The target is a NUDIX hydrolase from Cupriavidus, with the sequence: MTIVKRSAGLVVMRQFGDQWCCLVLRAYRNWDFPKGQPEPGEELLQAALRETKETGLSVPELPWGEDYRETEPYSKGKVVRLYIALSRQGDVTLPVSAEFGRPEHHEFRWVPLDRAQELLPPRFWPMLGWAQAGGAGAG

The starting binder is a nanobody (VHH), with the sequence: EVQLVESGGGLVQPGGSLTLSCAASGFTIRDYSMAWYRQAPGKKRELVAYISDDGGTLYMKSVKGRFTISRDNAKNSVYLQMNSLRAEDTAVYYCAAIGSNTTPRYWGQGTLVTVSS

This is the structural model for those sequences.
């Protein structure tokens, strides 16, 4: 399969009490991670960090560094690369699209990782498994 | 000069226990998340345990329930209690400080843990 587009995003995790949750965003019926395509000259990790910062979170911690997982190619060659990050902040703002003048996403949630699997498309399930293992699985 | 100095590594039999210590100097750990990483021969360095500045913890799956990370900000130190050790835990263990930036800022030199009969 020829890869046509690669987007980059973060599985952003935050602890609520004794439970680790991840950030998911909704547009209509579709749930997603913070992600986007790189701008010209932008590396994929930089794109992932920029898209996440647009949700109002400060710079997340990257204890796993540049380790990542990618989806299988889908929808005529699209791939999403995801890194894992930790955030000590939970306050999220939904960014207003400069192109449309309104938020691209309608809702955000912090959800336990097993509940995130219920919301997210199956292509993201391996990344949820990776995050649940603390990023320790085979890359 | 900023330093993280690990100690407490050594040779231990399977099923045994060790406590690793990490003493920080030249900065205060109070404002940092702290973590232990390990690197076995021929493998990439991997995150073992993480503790935030307010005490929240996260563990890799294979060590959860056996290892405990803790911090003592007054002593400027971080610890890793390792119980029920297995041969696959053999590695050099590194202490690291993670600031508000994207990657760990300071690294220790490492302490060797060997789990062998």

The site centres on a target loop running from Val59 to Asp67, with Trp20, Leu86 and Arg88 nearby. In the starting design, binder Tyr37, Leu47, Tyr50 and Ile98 surround target Pro63, while binder Ser33, Tyr50 and Asp53 supply polar contacts to target Glu61 or Arg88. Residues are numbered sequentially along each chain, not by an antibody scheme, and all substitutions are in the binder. Structures and binding effects alike are computed, not measured.

## Leu58Phe + Asn101Gly

With Leu58Phe + Asn101Gly, predicted binding drops sharply from that of the starting design, the initial running best. Leu58 in CDR2 rests against target Trp20 and Trp64, while Asn101 in CDR3 grazes target Val59 and Pro60. The variant has no reliable pose, so contacts cannot explain the loss.

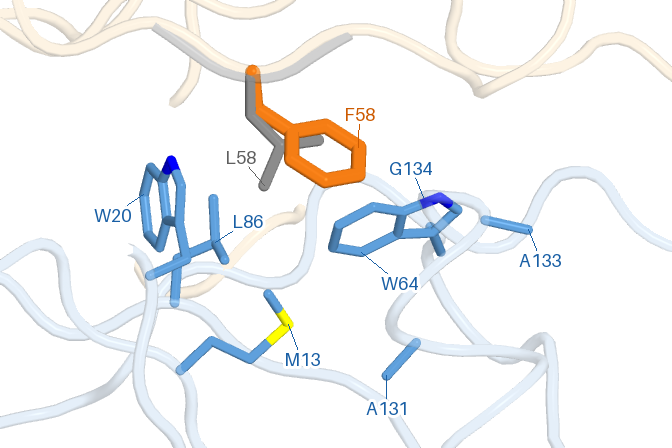
Leu58Phe overlaid on the earlier pose, with the old side chain gray, the new one orange, and target residues, including Trp20 and Trp64, blue. In every panel, a dashed line is a polar contact in that particular model; the text follows the consensus of the predictions, so the two can differ.

## Ser33Arg + Gly56Met + Gly99Ala

The modelled grip of the Ser33Arg + Gly56Met + Gly99Ala variant loosens greatly, leaving its placement uncertain. Ser33 in CDR1 hydrogen-bonds to target Glu61 and Arg88, whereas both glycines make only marginal contact. An arginine might crowd or repel Arg88, but its effect is not isolated.

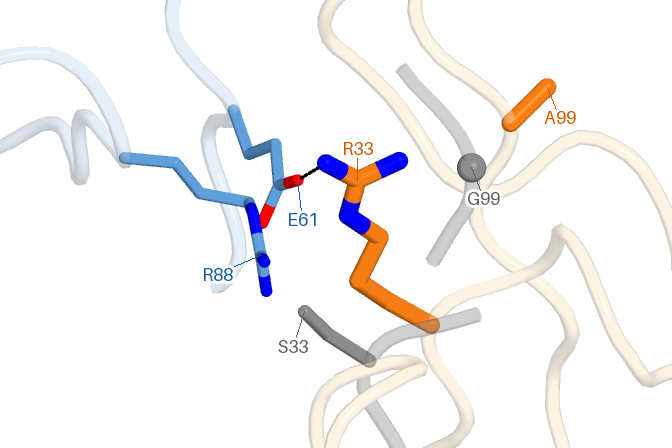
Ser33Arg and Gly99Ala beside target Glu61 and Arg88.

## Ile98Glu

Consider Ile98Glu. Relative to the running best, predicted affinity is much lower, and no dependable pose emerges. Ile98 in CDR3 lies against target Glu61 and Pro63. Glutamate probably sacrifices that nonpolar packing while bringing a negative charge close to another.

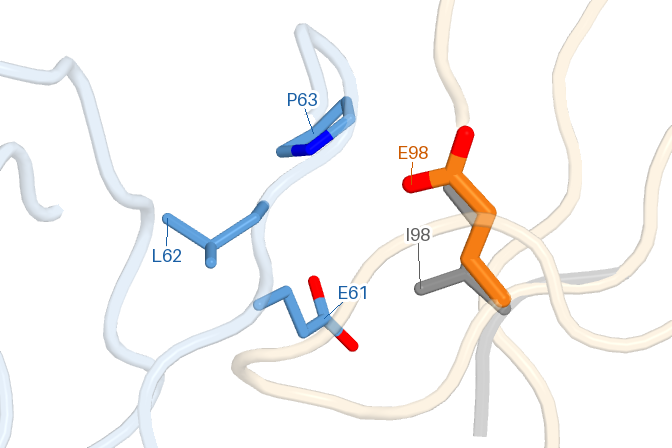
Ile98Glu overlaid on the earlier pose, with target Glu61, Leu62 and Pro63.

## Gly56Tyr

With Gly56Tyr, computed binding falls steeply. Gly56 in CDR2 only brushes target Gln15, and the variant cannot be placed reliably. The position may accommodate a large, rigid ring poorly, although the contacts do not establish this.

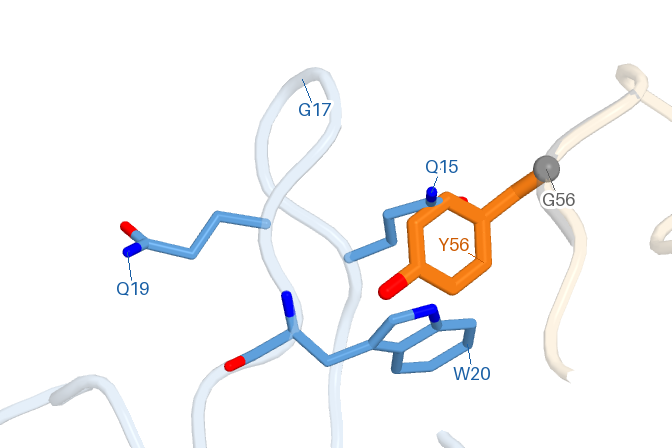
Gly56Tyr overlaid on the earlier pose, near target Gln15 and Trp20.

## Asp31Phe + Gly56Tyr + Leu58Ile

The grip of the Asp31Phe + Gly56Tyr + Leu58Ile variant is predicted to loosen severely. Asp31 in CDR1 scarcely reaches target Arg88, and Leu58 meets the two target tryptophans; the new contacts are uncertain. Gly56Tyr, already costly alone, could account for the result.

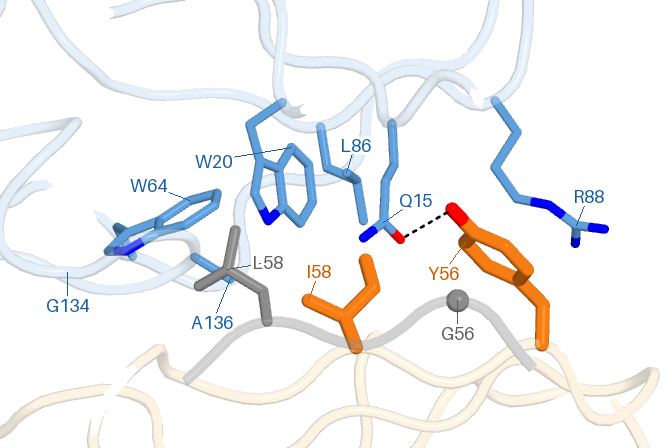
Leu58Ile and Gly56Tyr with target Gln15, Trp20 and Trp64.

## Tyr50Leu + Thr57Leu

For Tyr50Leu + Thr57Leu, expected affinity is far below that of the running best, with no trustworthy pose. Tyr50 in CDR2 contacts target Trp20, Pro63 and Leu86 and hydrogen-bonds to Glu61. Thr57 bonds to target Trp20 through its backbone, which leucine also possesses, so losing the tyrosine ring and hydroxyl seems the likelier cause.

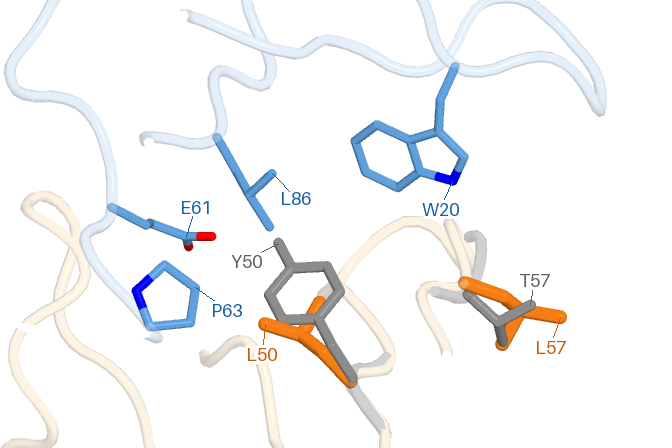
Tyr50Leu and Thr57Leu overlaid on the earlier pose, with target Trp20, Glu61, Pro63 and Leu86.

## Ser33Tyr + Tyr50Lys + Leu58Met

With Ser33Tyr + Tyr50Lys + Leu58Met, modelled binding drops heavily, and the pose is unresolved. Both hydrogen-bond partners of target Glu61 are replaced, along with the leucine beside the target tryptophans. Lysine could in principle pair with Glu61, but it lacks tyrosine's broad packing face.

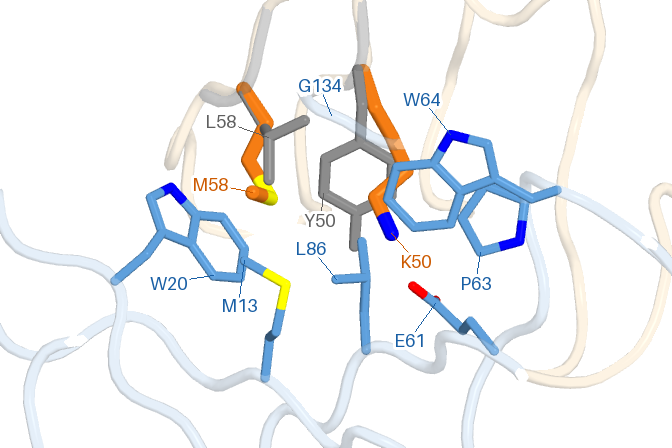
Tyr50Lys and Leu58Met overlaid on the earlier pose, with target Trp20, Glu61 and Trp64.

## Ile98Leu + Gly99Arg

The predicted grip of the Ile98Leu + Gly99Arg variant loosens, and the binder sits differently. Leu98 keeps no lasting contact, where isoleucine meets target Glu61 and Pro63. Residue 99 exchanges a faint touch on Glu61 for a backbone hydrogen bond with target Gln37, outside the original site.

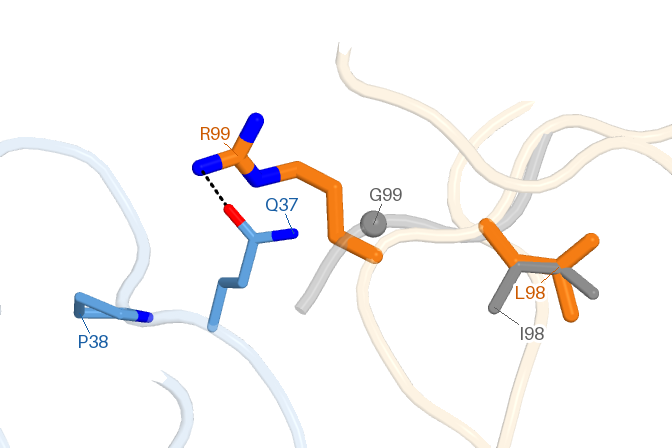
Gly99Arg and Ile98Leu near target Gln37 and Pro38, with the old binder overlaid on the new pose.

## Gly56Gln + Ile98Val + Asn101Phe

Consider Gly56Gln + Ile98Val + Asn101Phe. Computed affinity is lower than for the running best. Val98 retains target Glu61 but loses Pro63, while Gln56 and Phe101 only skim the surface, like their predecessors. Binder Leu58 gains contact with target Gly135, perhaps too little to offset the shorter side chain at 98.

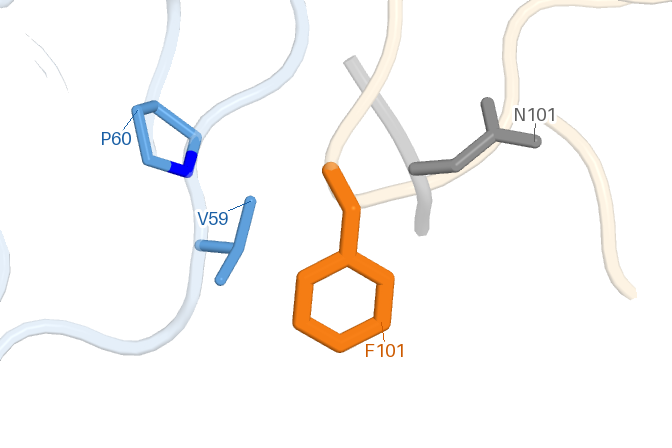
Asn101Phe beside target Val59 and Pro60.

## Leu58Tyr + Asn101Gly

With Leu58Tyr + Asn101Gly, predicted binding drops. Tyrosine would bring a hydroxyl to the nonpolar patch at target Trp20 and Trp64, and glycine removes a side chain that is hardly engaged. Without a credible pose, the cause remains open.

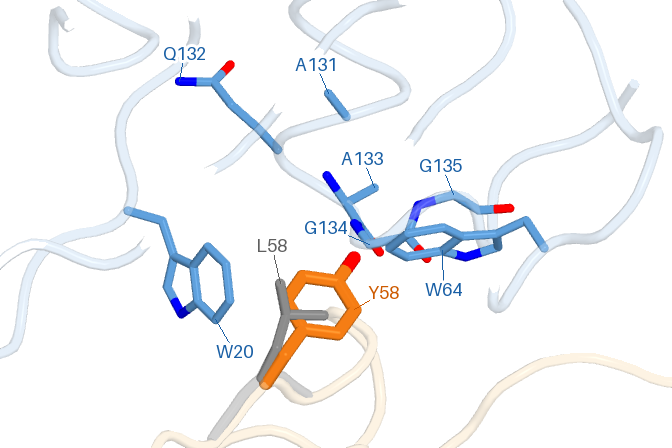
Leu58Tyr overlaid on the earlier pose, with target Trp20, Trp64 and Gly134.

## Ser33Tyr + Asp53Gly + Gly56Leu

The modelled grip of the Ser33Tyr + Asp53Gly + Gly56Leu variant weakens greatly, and it finds no settled placement. Asp53 in CDR2 forms a salt bridge with target Arg88, which glycine cannot make. Tyrosine at 33 may further disturb the polar contacts around target Glu61 and Arg88.

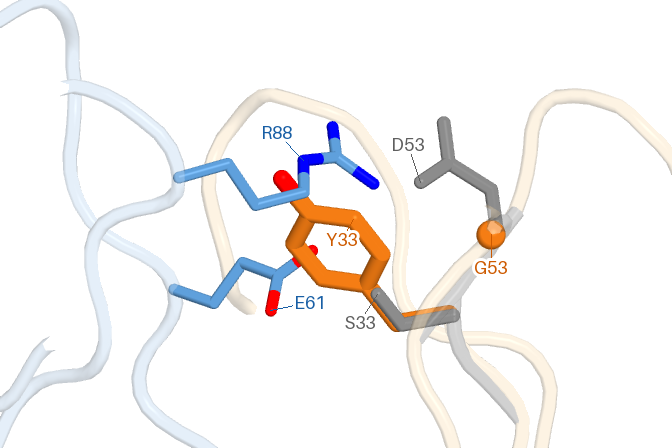
Ser33Tyr and Asp53Gly overlaid on the earlier pose, with target Glu61 and Arg88.

## Thr102Ser

Consider Thr102Ser. Relative to the running best, predicted affinity is raised. This CDR3 residue keeps its backbone hydrogen bond to target Leu62 and adds one to Pro60, as does binder Asn101. Removing threonine's methyl group plausibly lets the two main chains align more closely. The substitution is carried forward.

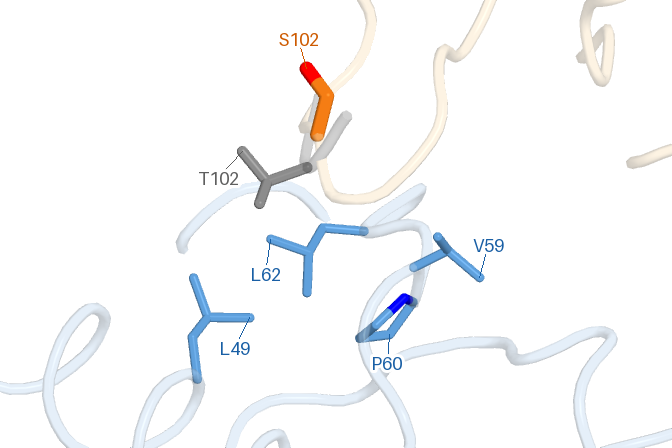
Thr102Ser with target Val59, Pro60 and Leu62.

## Asp53Glu + Leu58His + Ser102Tyr

With Asp53Glu + Leu58His + Ser102Tyr, computed binding falls far below that of the new running best. The substitutions lengthen a salt-bridge partner of target Arg88, put a polar ring where leucine meets target Trp20, Trp64, Leu86 and Gly135, and add bulk where the backbones pair. The pose is uncertain, and any of these could contribute.

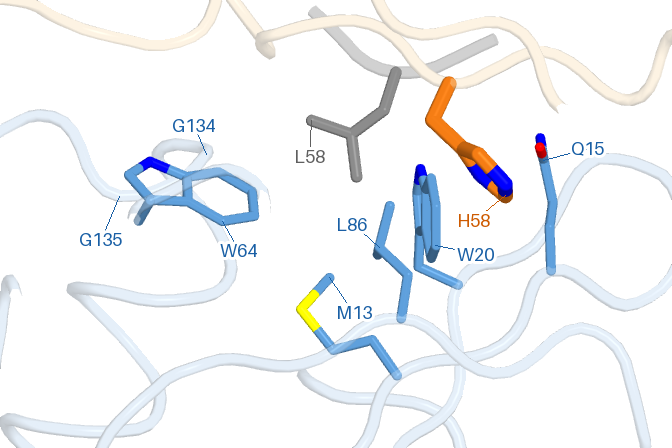
Leu58His among target Trp20, Trp64, Leu86 and Gly135.

## Gly56Ile + Leu58Phe

The predicted grip of the Gly56Ile + Leu58Phe variant tightens. Ile56 presses against target Trp20, where glycine only grazes Gln15. Phe58 keeps both target tryptophans and trades Leu86 and Gly135 for Met13 and Gly134. Fuller coverage of this hydrophobic patch is a likely explanation, though neither substitution can be credited alone: Leu58Phe also appears in the first variant, with the opposite result. Both join Ser102 in the running best.

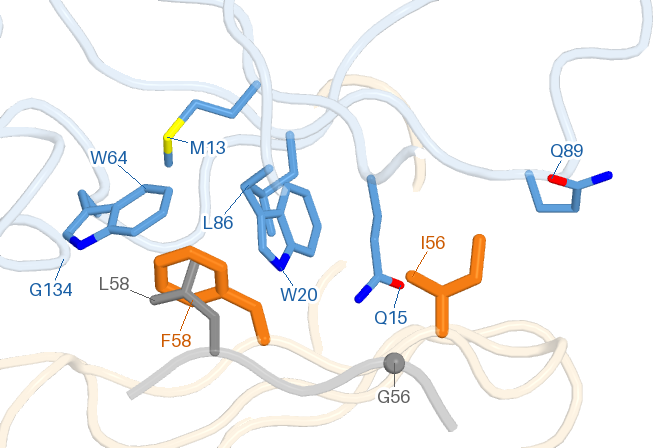
Leu58Phe and Gly56Ile with target Met13, Gln15, Trp20 and Trp64.

## Ser100Leu + Asn101Gly + Thr103Pro

For Ser100Leu + Asn101Gly + Thr103Pro, expected affinity exceeds that of the running best. Leu100 settles against target Val59, which serine hardly reaches. Gly101 gives up asparagine's contact with Val59 but preserves the backbone bond to target Pro60. Pro103 meets target Gly65 and Glu66 instead of Leu62 and Gly65, and binder Ser102 loses its bond to Leu62. The new nonpolar contact, and perhaps proline's restraint of CDR3, may outweigh that loss. All three are retained.

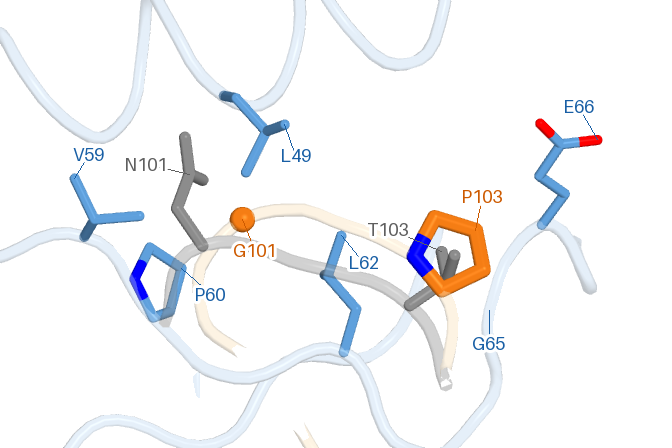
Asn101Gly and Thr103Pro along target Val59, Pro60, Gly65 and Glu66.

## Asp54Ala + Leu100Ile + Gly101Tyr

With Asp54Ala + Leu100Ile + Gly101Tyr, modelled binding drops sharply. In the running best, Asp54 in CDR2 forms a salt bridge with target Arg88; alanine makes no stable contact, and binder Ser52 also parts from Arg88. Ile100 still meets target Val59, while Tyr101 keeps the Pro60 bond, gains packing that includes target Leu49 and Ser58, and hydrogen-bonds to the Leu57 backbone. The losses around Arg88 probably matter more than these additions.

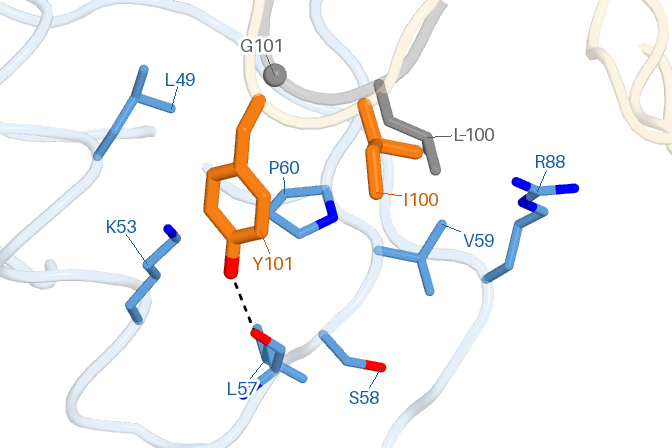
Gly101Tyr and Leu100Ile with target Leu49, Leu57, Val59 and Pro60.

## The resulting design

The best design overall carries Gly56Ile + Leu58Phe + Ser100Leu + Asn101Gly + Thr102Ser + Thr103Pro. It is predicted to bind far better than the starting design, through a confidently modelled interface.

Its sequence is: EVQLVESGGGLVQPGGSLTLSCAASGFTIRDYSMAWYRQAPGKKRELVAYISDDGITFYMKSVKGRFTISRDNAKNSVYLQMNSLRAEDTAVYYCAAIGLGSPPRYWGQGTLVTVSS

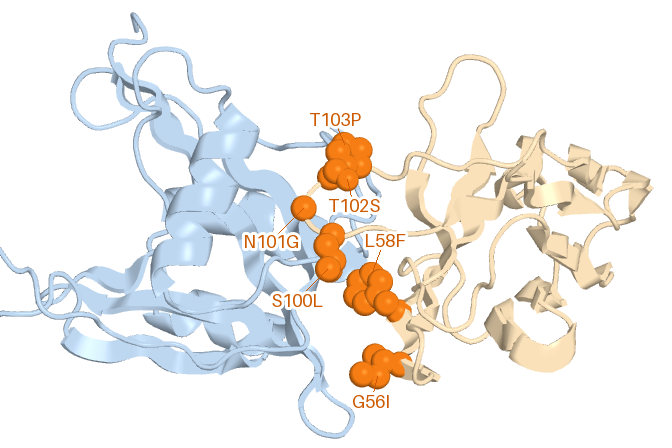
The final complex, with the target pale blue, the binder pale orange and side chains that differ from the start as orange spheres.

The predictions favor preserving the core around target Glu61 and Pro63: a small hydrogen-bonding serine at binder position 33, tyrosines at 37 and 50, leucine at 47 and isoleucine at 98. They also favor aspartates at 53 and 54, facing target Arg88. In the framework, binder Lys44 pairs with target Asp67, although it lies near the like-charged Arg69, and binder Lys61 makes a backbone bond to target Ala133.

Around this core, the favored changes are hydrophobic side chains, with Ile56 and Phe58 together over the target's Trp20 patch and Leu100 on its Val59, and small residues at 101 and 102 beside the target backbone at Pro60. Most are supported only in combination. The predictions argue against glutamate at 98 and tyrosine at 56 and, less directly, against replacing binder Ser33, Tyr50 or either aspartate that engages target Arg88.